Target, DUF4189 domain-containing protein: MASPAARLLATTAALSLLASGSPARAEPAGPNLAAGYATCYGGAKRSYFDTGAWGGEAGTYRTSTRCRDINVRNASEFGTEACVVFVDRTDACNYLTYLPANSGFVTVATNVRDGVSFRIRFSNLRYEYEPLEAYHAF

Starting binder, a nanobody (a single antibody domain): EVQLVESGGGLVQPGGSLRLSCTASGMISSFFLMGWYRQAPGNQRELAATIYSYGGPKYADSVKGRFTISRDKNTVYLQMNSLKPEDTAVYYCHLKQVDRRGYIVEYWGQGTQVTVSS

Folding the sequences together gives this model.
């Protein structure tokens, strides 16, 4: 007589209990794990100047809920200086921030309210003739 | 508001040396570039050497290896070695900085004559 091994497939009922450890199928997994880069840095706006000799201004941009701060990544082959001009309030620079060559994102203004219009002003004191390229996360 | 005071020019034989100095006074930004341009008779003013507040020097190709720029606070020095007749020019101290609005402003000295002649 074959052993009652088929009867021990009562483990299939216990296995259904083990399989019931899975979460409810109606719930999608949270889609938000990439949100930081997809919303703040991933949404960065590019600026490009054929030569950096005179610097330039990027924008006008408007802050959003994507970032708390205004951040700039210098993709140029040289270090440069940048500031934020909050164009609705003033034509003055907030403060200068040094951006190393081929930098990561550097914060150039902190705790900026959403919906604020601004430009990034590059000074480029060294007369670097290579292209000035940057990315602005805001 | 910024003044540049230059010194150190003169007459020297080929192969000789001179040291120029320039002191900047007034409101000097943390972000500045300072150095020397030169102008020979009949030519346009051209870069000789500069030094950046956050970096090292830059040189025109014609002076590399012979000229050395250095900085001590708001004073820059140009050590000119192995001087040649083609180095004869008026040497102008130059300061470029960023003002409080974030714009570049430039200042020039009155110039000092360097003459290399046998």
């Amino acid at each position: 007589m074959a052993s009652p091994a088929a009867r021990l497939l009562a483990t299939t009922a216990a296995l259904s209990l083990l399989a019931s450890g899975s979460p409810a199928r109606a719930e999608p997994a949270g889609p938000n794990l990439a949100a930081g880069y997809a919303t703040c840095y991933g949404g960065a706006k590019r600026s490009y100047f054929d030569t950096g000799a005179w610097g330039g201004e990027a924008g006008t941009y408007r802050t959003s809920t994507r970032c708390r701060d205004i951040n700039v990544r210098n993709a140029s082959e040289f270090g440069t200086e940048a500031c934020v001009v909050f164009v609705d309030r003033t034509d003055a620079c907030n403060y200068l921030t040094y951006l190393p060559a081929n930098s990561g994102f550097v914060t150039v203004a902190t705790n900026v309210r959403d919906g604020v219009s601004f430009r990034i002003r590059f000074s480029n004191l060294r007369y670097e003739y290579e292209p000035l390229e940057a990315y602005h996360a805001f | 508001e910024v003044q540049l005071v230059e010194s150190g020019g003169g007459l020297v034989q080929p192969g000789g040396s001179l040291r120029l100095s320039c002191t900047a006074s007034g409101m000097i930004s943390s972000f500045f570039l300072m150095g020397w341009y030169r102008q020979a008779p009949g030519n346009q003013r051209e870069l000789a050497a500069t030094i950046y507040s956050y970096g090292g020097p830059k040189y025109a190709d014609s002076v590399k290896g012979r000229f050395t720029i250095s900085r001590d606070k708001n004073t820059v020095y140009l050590q000119m070695n192995s001087l040649k007749p083609e180095d004869t020019a008026v040497y102008y101290c130059h300061l470029k900085q960023v003002d409080r609005r974030g714009y570049i402003v430039e200042y020039w000295g009155q110039g000092t004559q360097v003459t290399v002649s046998s």

Residues are numbered sequentially along each chain as shown. All structures and binding outcomes in these notes are computed predictions, not experimental findings.

The site combines strand residues of the target, such as E81, Y98 and R121, with loop residues, chiefly the stretch from S123 to E130. It mixes greasy and aromatic surface (L125, Y98, Y127) with charge of both signs (E81, R121, R126, E128).

In the starting pose, three binder loops share the work. In CDR1, F31 packs against target E81, L96 and Y98, and L33 against L125. In CDR2, Y52 hydrogen-bonds to E81 and packs on L125 and R126, while Y54 packs on Y98. In CDR3, the K96 side chain hydrogen-bonds to the backbone of L125, V98 and I104 pack nearby, R101 forms a salt bridge with D91, and Y103 packs on and hydrogen-bonds to R121. Each trial below changes the template, meaning the best design so far, which at this point is the starting binder. Before reading each outcome, try to guess it from the contacts.

## Trial 1: positions 31, 52 and 103

The mutations are F to R at position 31, Y to S at position 52 and Y to R at position 103. Together they appear, in the model, to impair binding to the target. In the template, F31 packs on target E81, L96 and Y98, Y52 bonds to E81 and covers L125 and R126, and Y103 engages R121. The variant has no reliably predicted placement, so its new contacts cannot be read. A plausible reason is the loss of three aromatic side chains at once, but the trial cannot say which matters most. The template stays as it was.

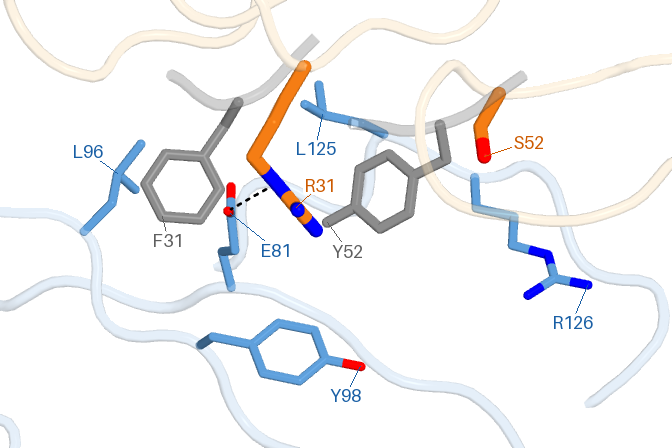
Close-up of F31R and Y52S, with the old side chains in gray, the new ones in orange and target residues E81, L96, Y98, L125 and R126 in blue. The close-ups each come from a single predicted structure, whose polar contacts are dashed; only those that persist from model to model count as bonds in the text.

## Trial 2: position 103

The mutation is Y to F at position 103, in CDR3. The predicted outcome is no real change in binding to the target. Y103 packs on target R121 and hydrogen-bonds to it. F keeps the ring but lacks the hydroxyl, so that bond goes, and in the new pose F103 makes only slight contact with R121. The whole binder also shifts, which may offset the loss, though the contacts do not show how. The hydroxyl appears dispensable here. The template is kept, with Y at 103.

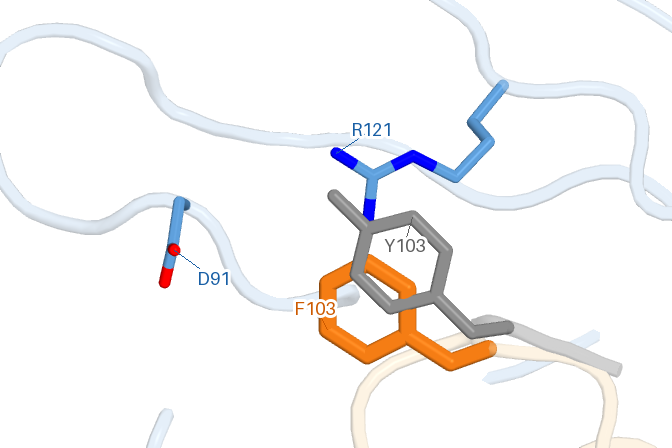
Close-up of Y103F, with the old binder laid onto the new pose and target residues D91 and R121 drawn.

## Trial 3: position 103 again

The mutation is Y to N at position 103. Regarding the target, this variant is modelled as a worse binder than the template. N is polar and could in principle still hydrogen-bond, but it is much smaller than Y and has no ring to lay against target R121. Since F is tolerated and N is not, the ring probably matters more than the polar group. That remains an inference, because the model does not settle on a dependable pose for N103. The template is unchanged.

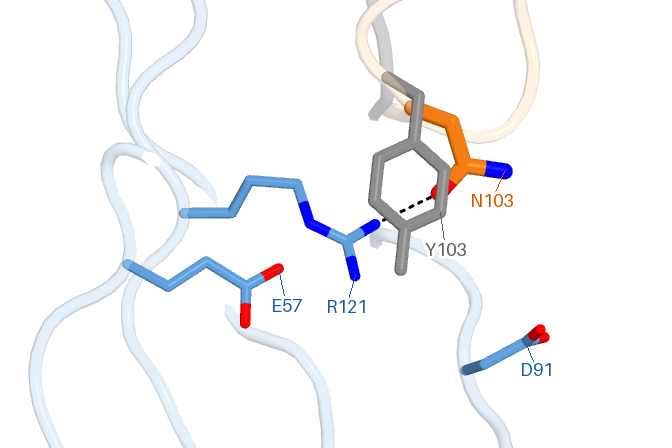
Close-up of Y103N, with target residues E57, D91 and R121 drawn.

## Trial 4: positions 57, 102 and 103

The mutations are P to L at position 57, G to F at position 102 and Y to M at position 103. The combination appears to impair predicted binding to the target. P57 in CDR2 has no lasting target contact in the template, and G102 in CDR3 only grazes C93, R121 and S123. Y103 is the one with a clear role, at R121. M is greasy and flexible but has neither ring nor hydroxyl, which may contribute to the loss. With three mutations together and no trustworthy pose, blame cannot be assigned. The template stays.

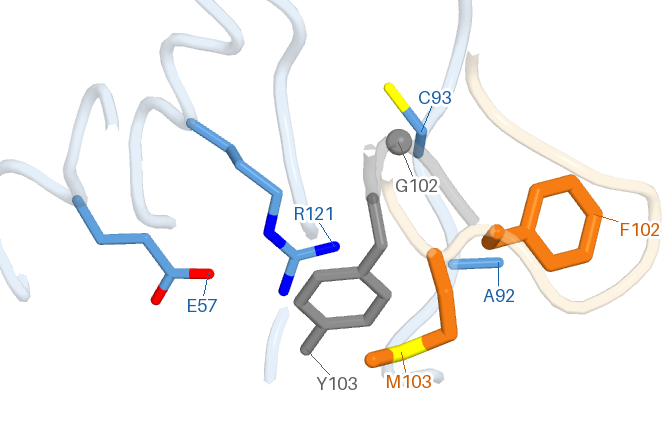
Close-up of G102F and Y103M, with the variant laid onto the earlier design's pose and target residues E57, A92, C93 and R121 drawn.

## Trial 5: positions 58, 96 and 98

The mutations are K to Y at position 58, K to V at position 96 and V to I at position 98. The predicted outcome is a loss of binding to the target. K58 has only a marginal contact with target Y127, and V98 packs on L96, S123 and L125. K96 does more: its side chain hydrogen-bonds to the backbone of L125 and packs on L125 and Y127. V cannot make a side-chain hydrogen bond, so this is a likely cost, though the other two mutations may also contribute. The variant's own contacts are too uncertain to interpret. The template carries on unaltered.

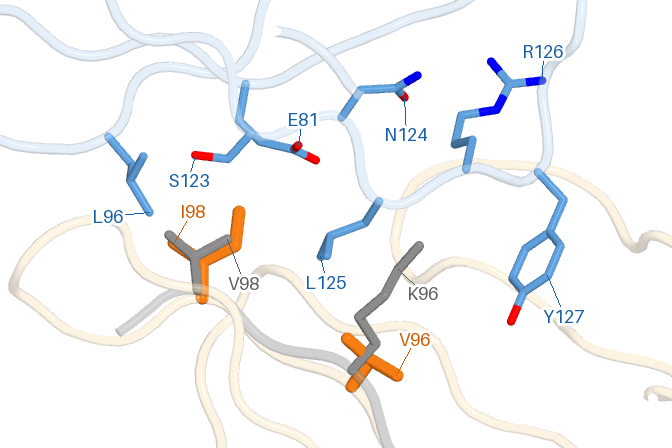
Close-up of K96V and V98I, with target residues E81, L96, S123, N124, L125, R126 and Y127 drawn.

## Trial 6: positions 57, 98 and 100

The mutations are P to A at position 57, V to G at position 98 and R to M at position 100. Regarding the target, the variant is expected to be a worse binder than the template. Neither P57 nor R100 has much to lose, since the first lacks a steady contact and the second only brushes C93. V98, by contrast, packs on target L96, S123 and L125. G has no side chain with which to fill that space, a reasonable but unproven explanation given the mixed mutations and the unsettled pose. The template is retained.

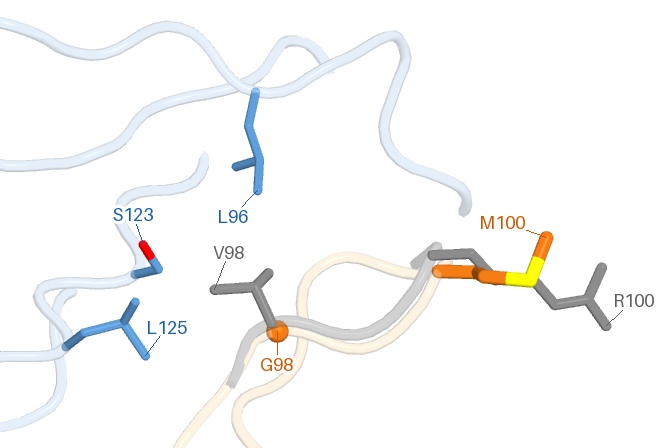
Close-up of V98G and R100M, with the variant laid onto the earlier design's pose and target residues L96, S123 and L125 drawn.

## Trial 7: position 31

The mutation is F to I at position 31, in CDR1. It appears to impair predicted binding to the target. F31 packs on target E81, L96 and Y98. I is also greasy, so hydrophobic character alone seems insufficient. It is smaller and has no aromatic ring, which may leave this patch less well covered. No confident arrangement emerges for I31, so the lost contacts cannot be itemised. F31 stays in the template.

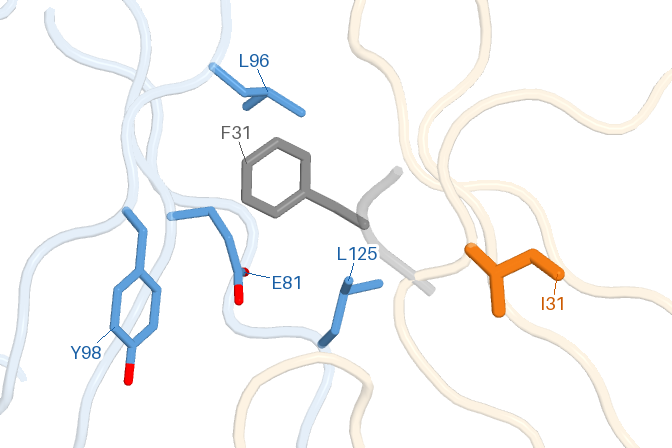
Close-up of F31I, with the variant laid onto the earlier design's pose and target residues E81, L96, Y98 and L125 drawn.

## Trial 8: position 31, a charged residue

The mutation is F to R at position 31. The outcome is a predicted loss of binding to the target. R has length and a positive charge, and target E81 is a negatively charged neighbour, so a salt bridge is imaginable. The model gives no dependable evidence of one. Any such attraction evidently does not make up for replacing a greasy ring beside L96 and Y98 with a charged chain. The template is again unchanged.

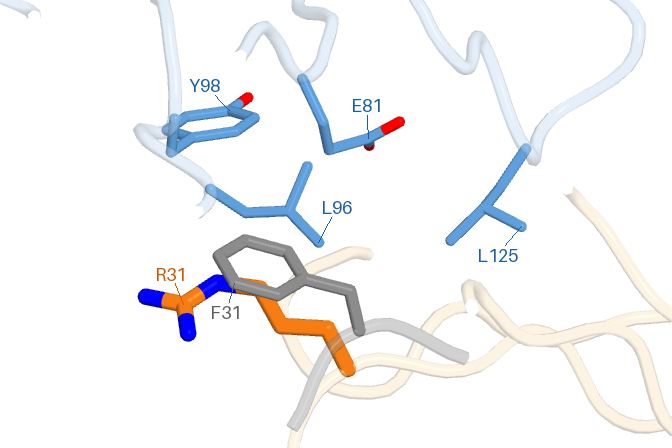
Close-up of F31R, with the variant laid onto the earlier design's pose and target residues E81, L96, Y98 and L125 drawn.

## Trial 9: position 31, a larger ring

The mutation is F to W at position 31. Regarding the target, this variant is computed to be a worse binder than the template. W is both aromatic and greasy, so it keeps the character of F, but it is bulkier. The extra size may not suit the space beside target E81, L96 and Y98. The predicted pose is too uncertain to confirm a clash. F31 remains in the template.

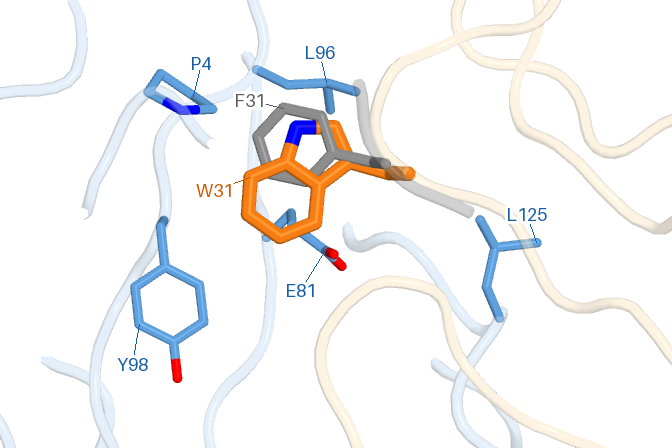
Close-up of F31W, with target residues P4, E81, L96, Y98 and L125 drawn.

## Trial 10: position 103, a charged residue

The mutation is Y to R at position 103. It appears to impair binding to the target, according to the model. Y103 packs on and hydrogen-bonds to target R121. Putting R there sets one positive charge near another, and repulsion is a likely reason for the loss, although the new side chain has no firmly predicted position. The template keeps Y103.

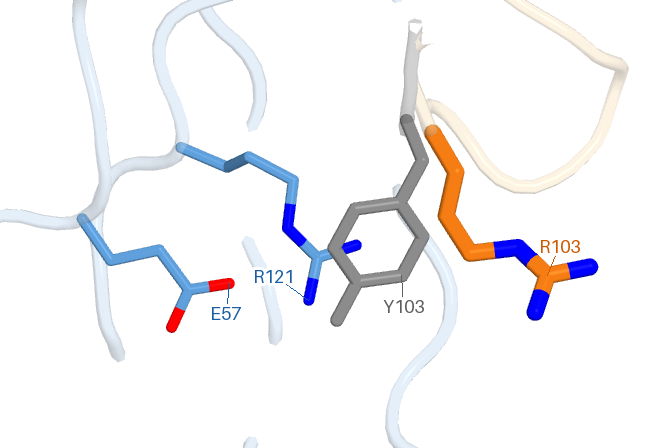
Close-up of Y103R, with target residues E57 and R121 drawn.

## Trial 11: positions 52, 101 and 102

The mutations are Y to M at position 52, R to N at position 101 and G to E at position 102. The predicted outcome is a loss of binding to the target. Y52 bonds to E81 and packs on L125 and R126; R101 has a salt bridge with D91 and a backbone hydrogen bond to R121; G102 touches the target only lightly. N is uncharged, so it cannot replace the salt bridge to D91, one possible cause. Whether M52 helps or hurts is hidden by the company it keeps and by the lack of a clear pose. The template is not updated.

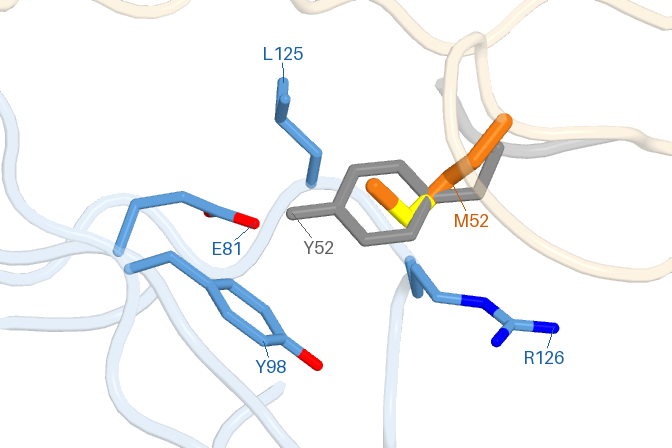
Close-up of Y52M, with the variant laid onto the earlier design's pose and target residues E81, Y98, L125 and R126 drawn.

## Trial 12: positions 52, 54 and 58

The mutations are Y to M at position 52, Y to K at position 54 and K to F at position 58, all in CDR2. Regarding the target, the variant is predicted to be a far better binder than the template. M52 gives up the hydrogen bond to E81 but still packs on L125 and R126, and K54 still packs on Y98. F58 now packs on Y129 and E130, where K58 had only a faint contact with Y127. The binder shifts, and F31 gains G79, T80 and L125 while losing L96. The added aromatic surface at 58 may help, but the three mutations are not separated. All three enter the template.

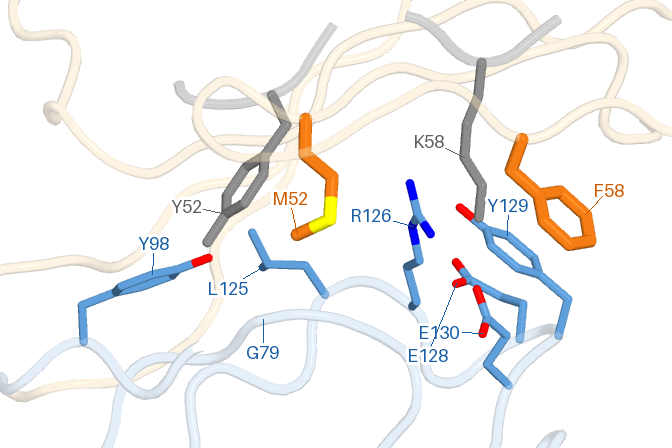
Close-up of Y52M and K58F, with target residues G79, Y98, L125, R126, E128, Y129 and E130 drawn.

## Trial 13: position 56

The mutation is G to D at position 56. It appears to improve predicted binding to the target. G56 offers only a backbone hydrogen bond to R126. D56 keeps it, packs on F78, and adds a side-chain hydrogen bond to the backbone of G79. A polar side chain where there was none is a likely source of the gain. The pose shifts again: Y37 gains a hydrogen bond to target Y129, while T50 loses one to Y129 and R101 and Y103 lose theirs to R121. D56 joins the template.

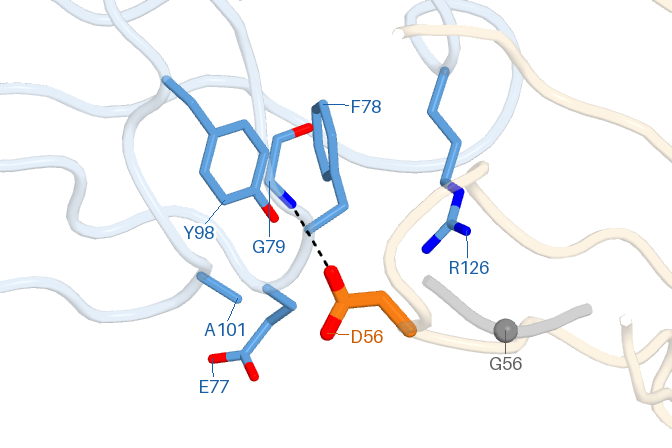
Close-up of G56D, with target residues E77, F78, G79, Y98, A101 and R126 drawn.

## Trial 14: positions 50, 102 and 103

The mutations are T to E at position 50, G to W at position 102 and Y to R at position 103. The predicted outcome is a gain in binding to the target. T50 barely meets R126, whereas E50 forms a salt bridge with it. G102 has no steady contact in the current template; W102 packs on W54, G55, G56, E57 and R121, and its side chain hydrogen-bonds to the backbone of F122. Position 103 has no steady contact before or after. Opposite charge at 50 and a large ring at 102 plausibly explain the gain, in unknown shares. All three mutations are carried forward.

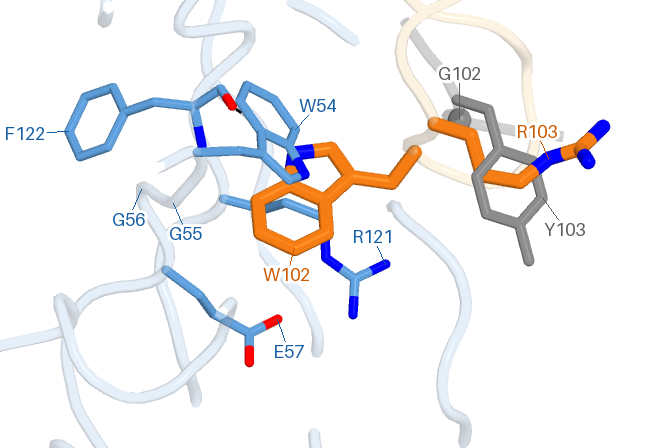
Close-up of G102W and Y103R, with target residues W54, G55, G56, E57, R121 and F122 drawn.

## Trial 15: position 31 in the new setting

The mutation is F to N at position 31. Regarding the target, this variant is modelled as a worse binder than the template. Here F31 packs on G79, T80, E81, Y98, S123 and L125. N31 keeps only E81 from that set and adds a hydrogen bond to S123, while binder S30 gains one to E81. Those polar gains probably do not repay the lost packing by the greasy ring. F31 is kept.

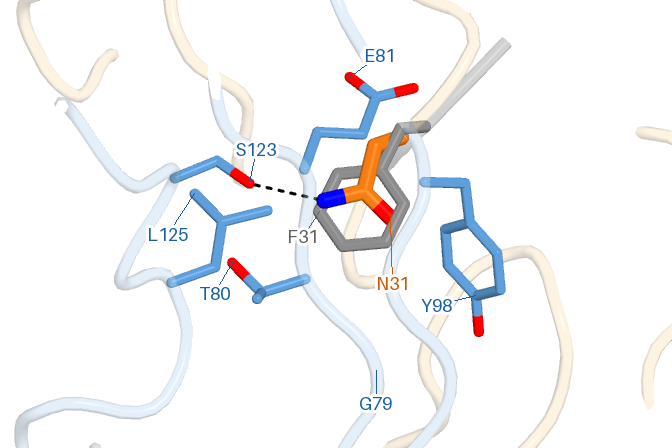
Close-up of F31N, with target residues G79, T80, E81, Y98, S123 and L125 drawn.

## The best design and what the target wants

The best design is the template from trial 14, predicted to bind far better than the starting binder: EVQLVESGGGLVQPGGSLRLSCTASGMISSFFLMGWYRQAPGNQRELAAEIMSKGDPFYADSVKGRFTISRDKNTVYLQMNSLKPEDTAVYYCHLKQVDRRWRIVEYWGQGTQVTVSS

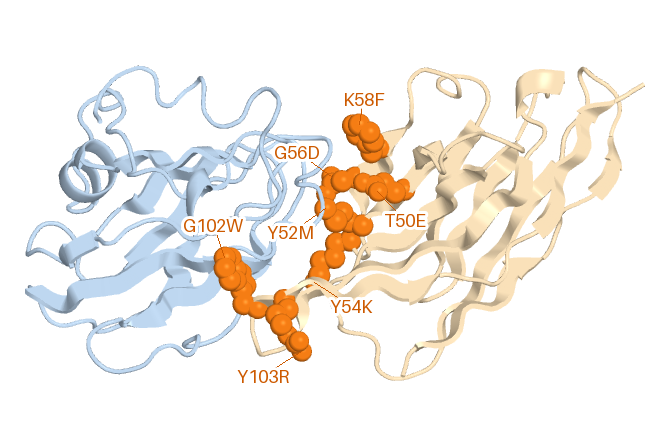
The whole final complex, with the target in pale blue, the binder in pale orange and the side chains that differ from the start as orange spheres.

The predictions favor F at position 31. I, R, W and N all fare worse there, so the pocket formed around target E81 and Y98 seems to want a greasy ring of that particular size.

CDR2 does best when it matches the target's mixed surface. The favored set has E50 facing R126, M52 packing on F78 and R126, K54 on Y98, D56 reaching the backbone of G79, and F58 on R126, Y129 and E130. Only D56 is tested alone. M52 appears in both a losing and a winning combination, so its own value stays open.

In CDR3, the predictions favor keeping K96, which bonds to the backbone of L125 and, in the final design, pairs with E128. They also favor a modest greasy residue such as V98 against S123 and L125. Both lessons are tentative, since changes there were only tried in combination. At 102, W covers the W54 to E57 stretch in the winning set, while F and E appear in losing sets built on the earlier pose.

Position 103 depends on its setting. In the starting pose, a ring near R121 is favored, with or without its hydroxyl, and N or R is best avoided. Once the binder has shifted, R103 touches nothing steadily and is at least tolerated alongside E50 and W102.

In short, the predictions favor fitted greasy rings, negative charge toward R126 and positive charge toward E128. They advise against swapping F31 for something merely polar, charged, smaller or bulkier.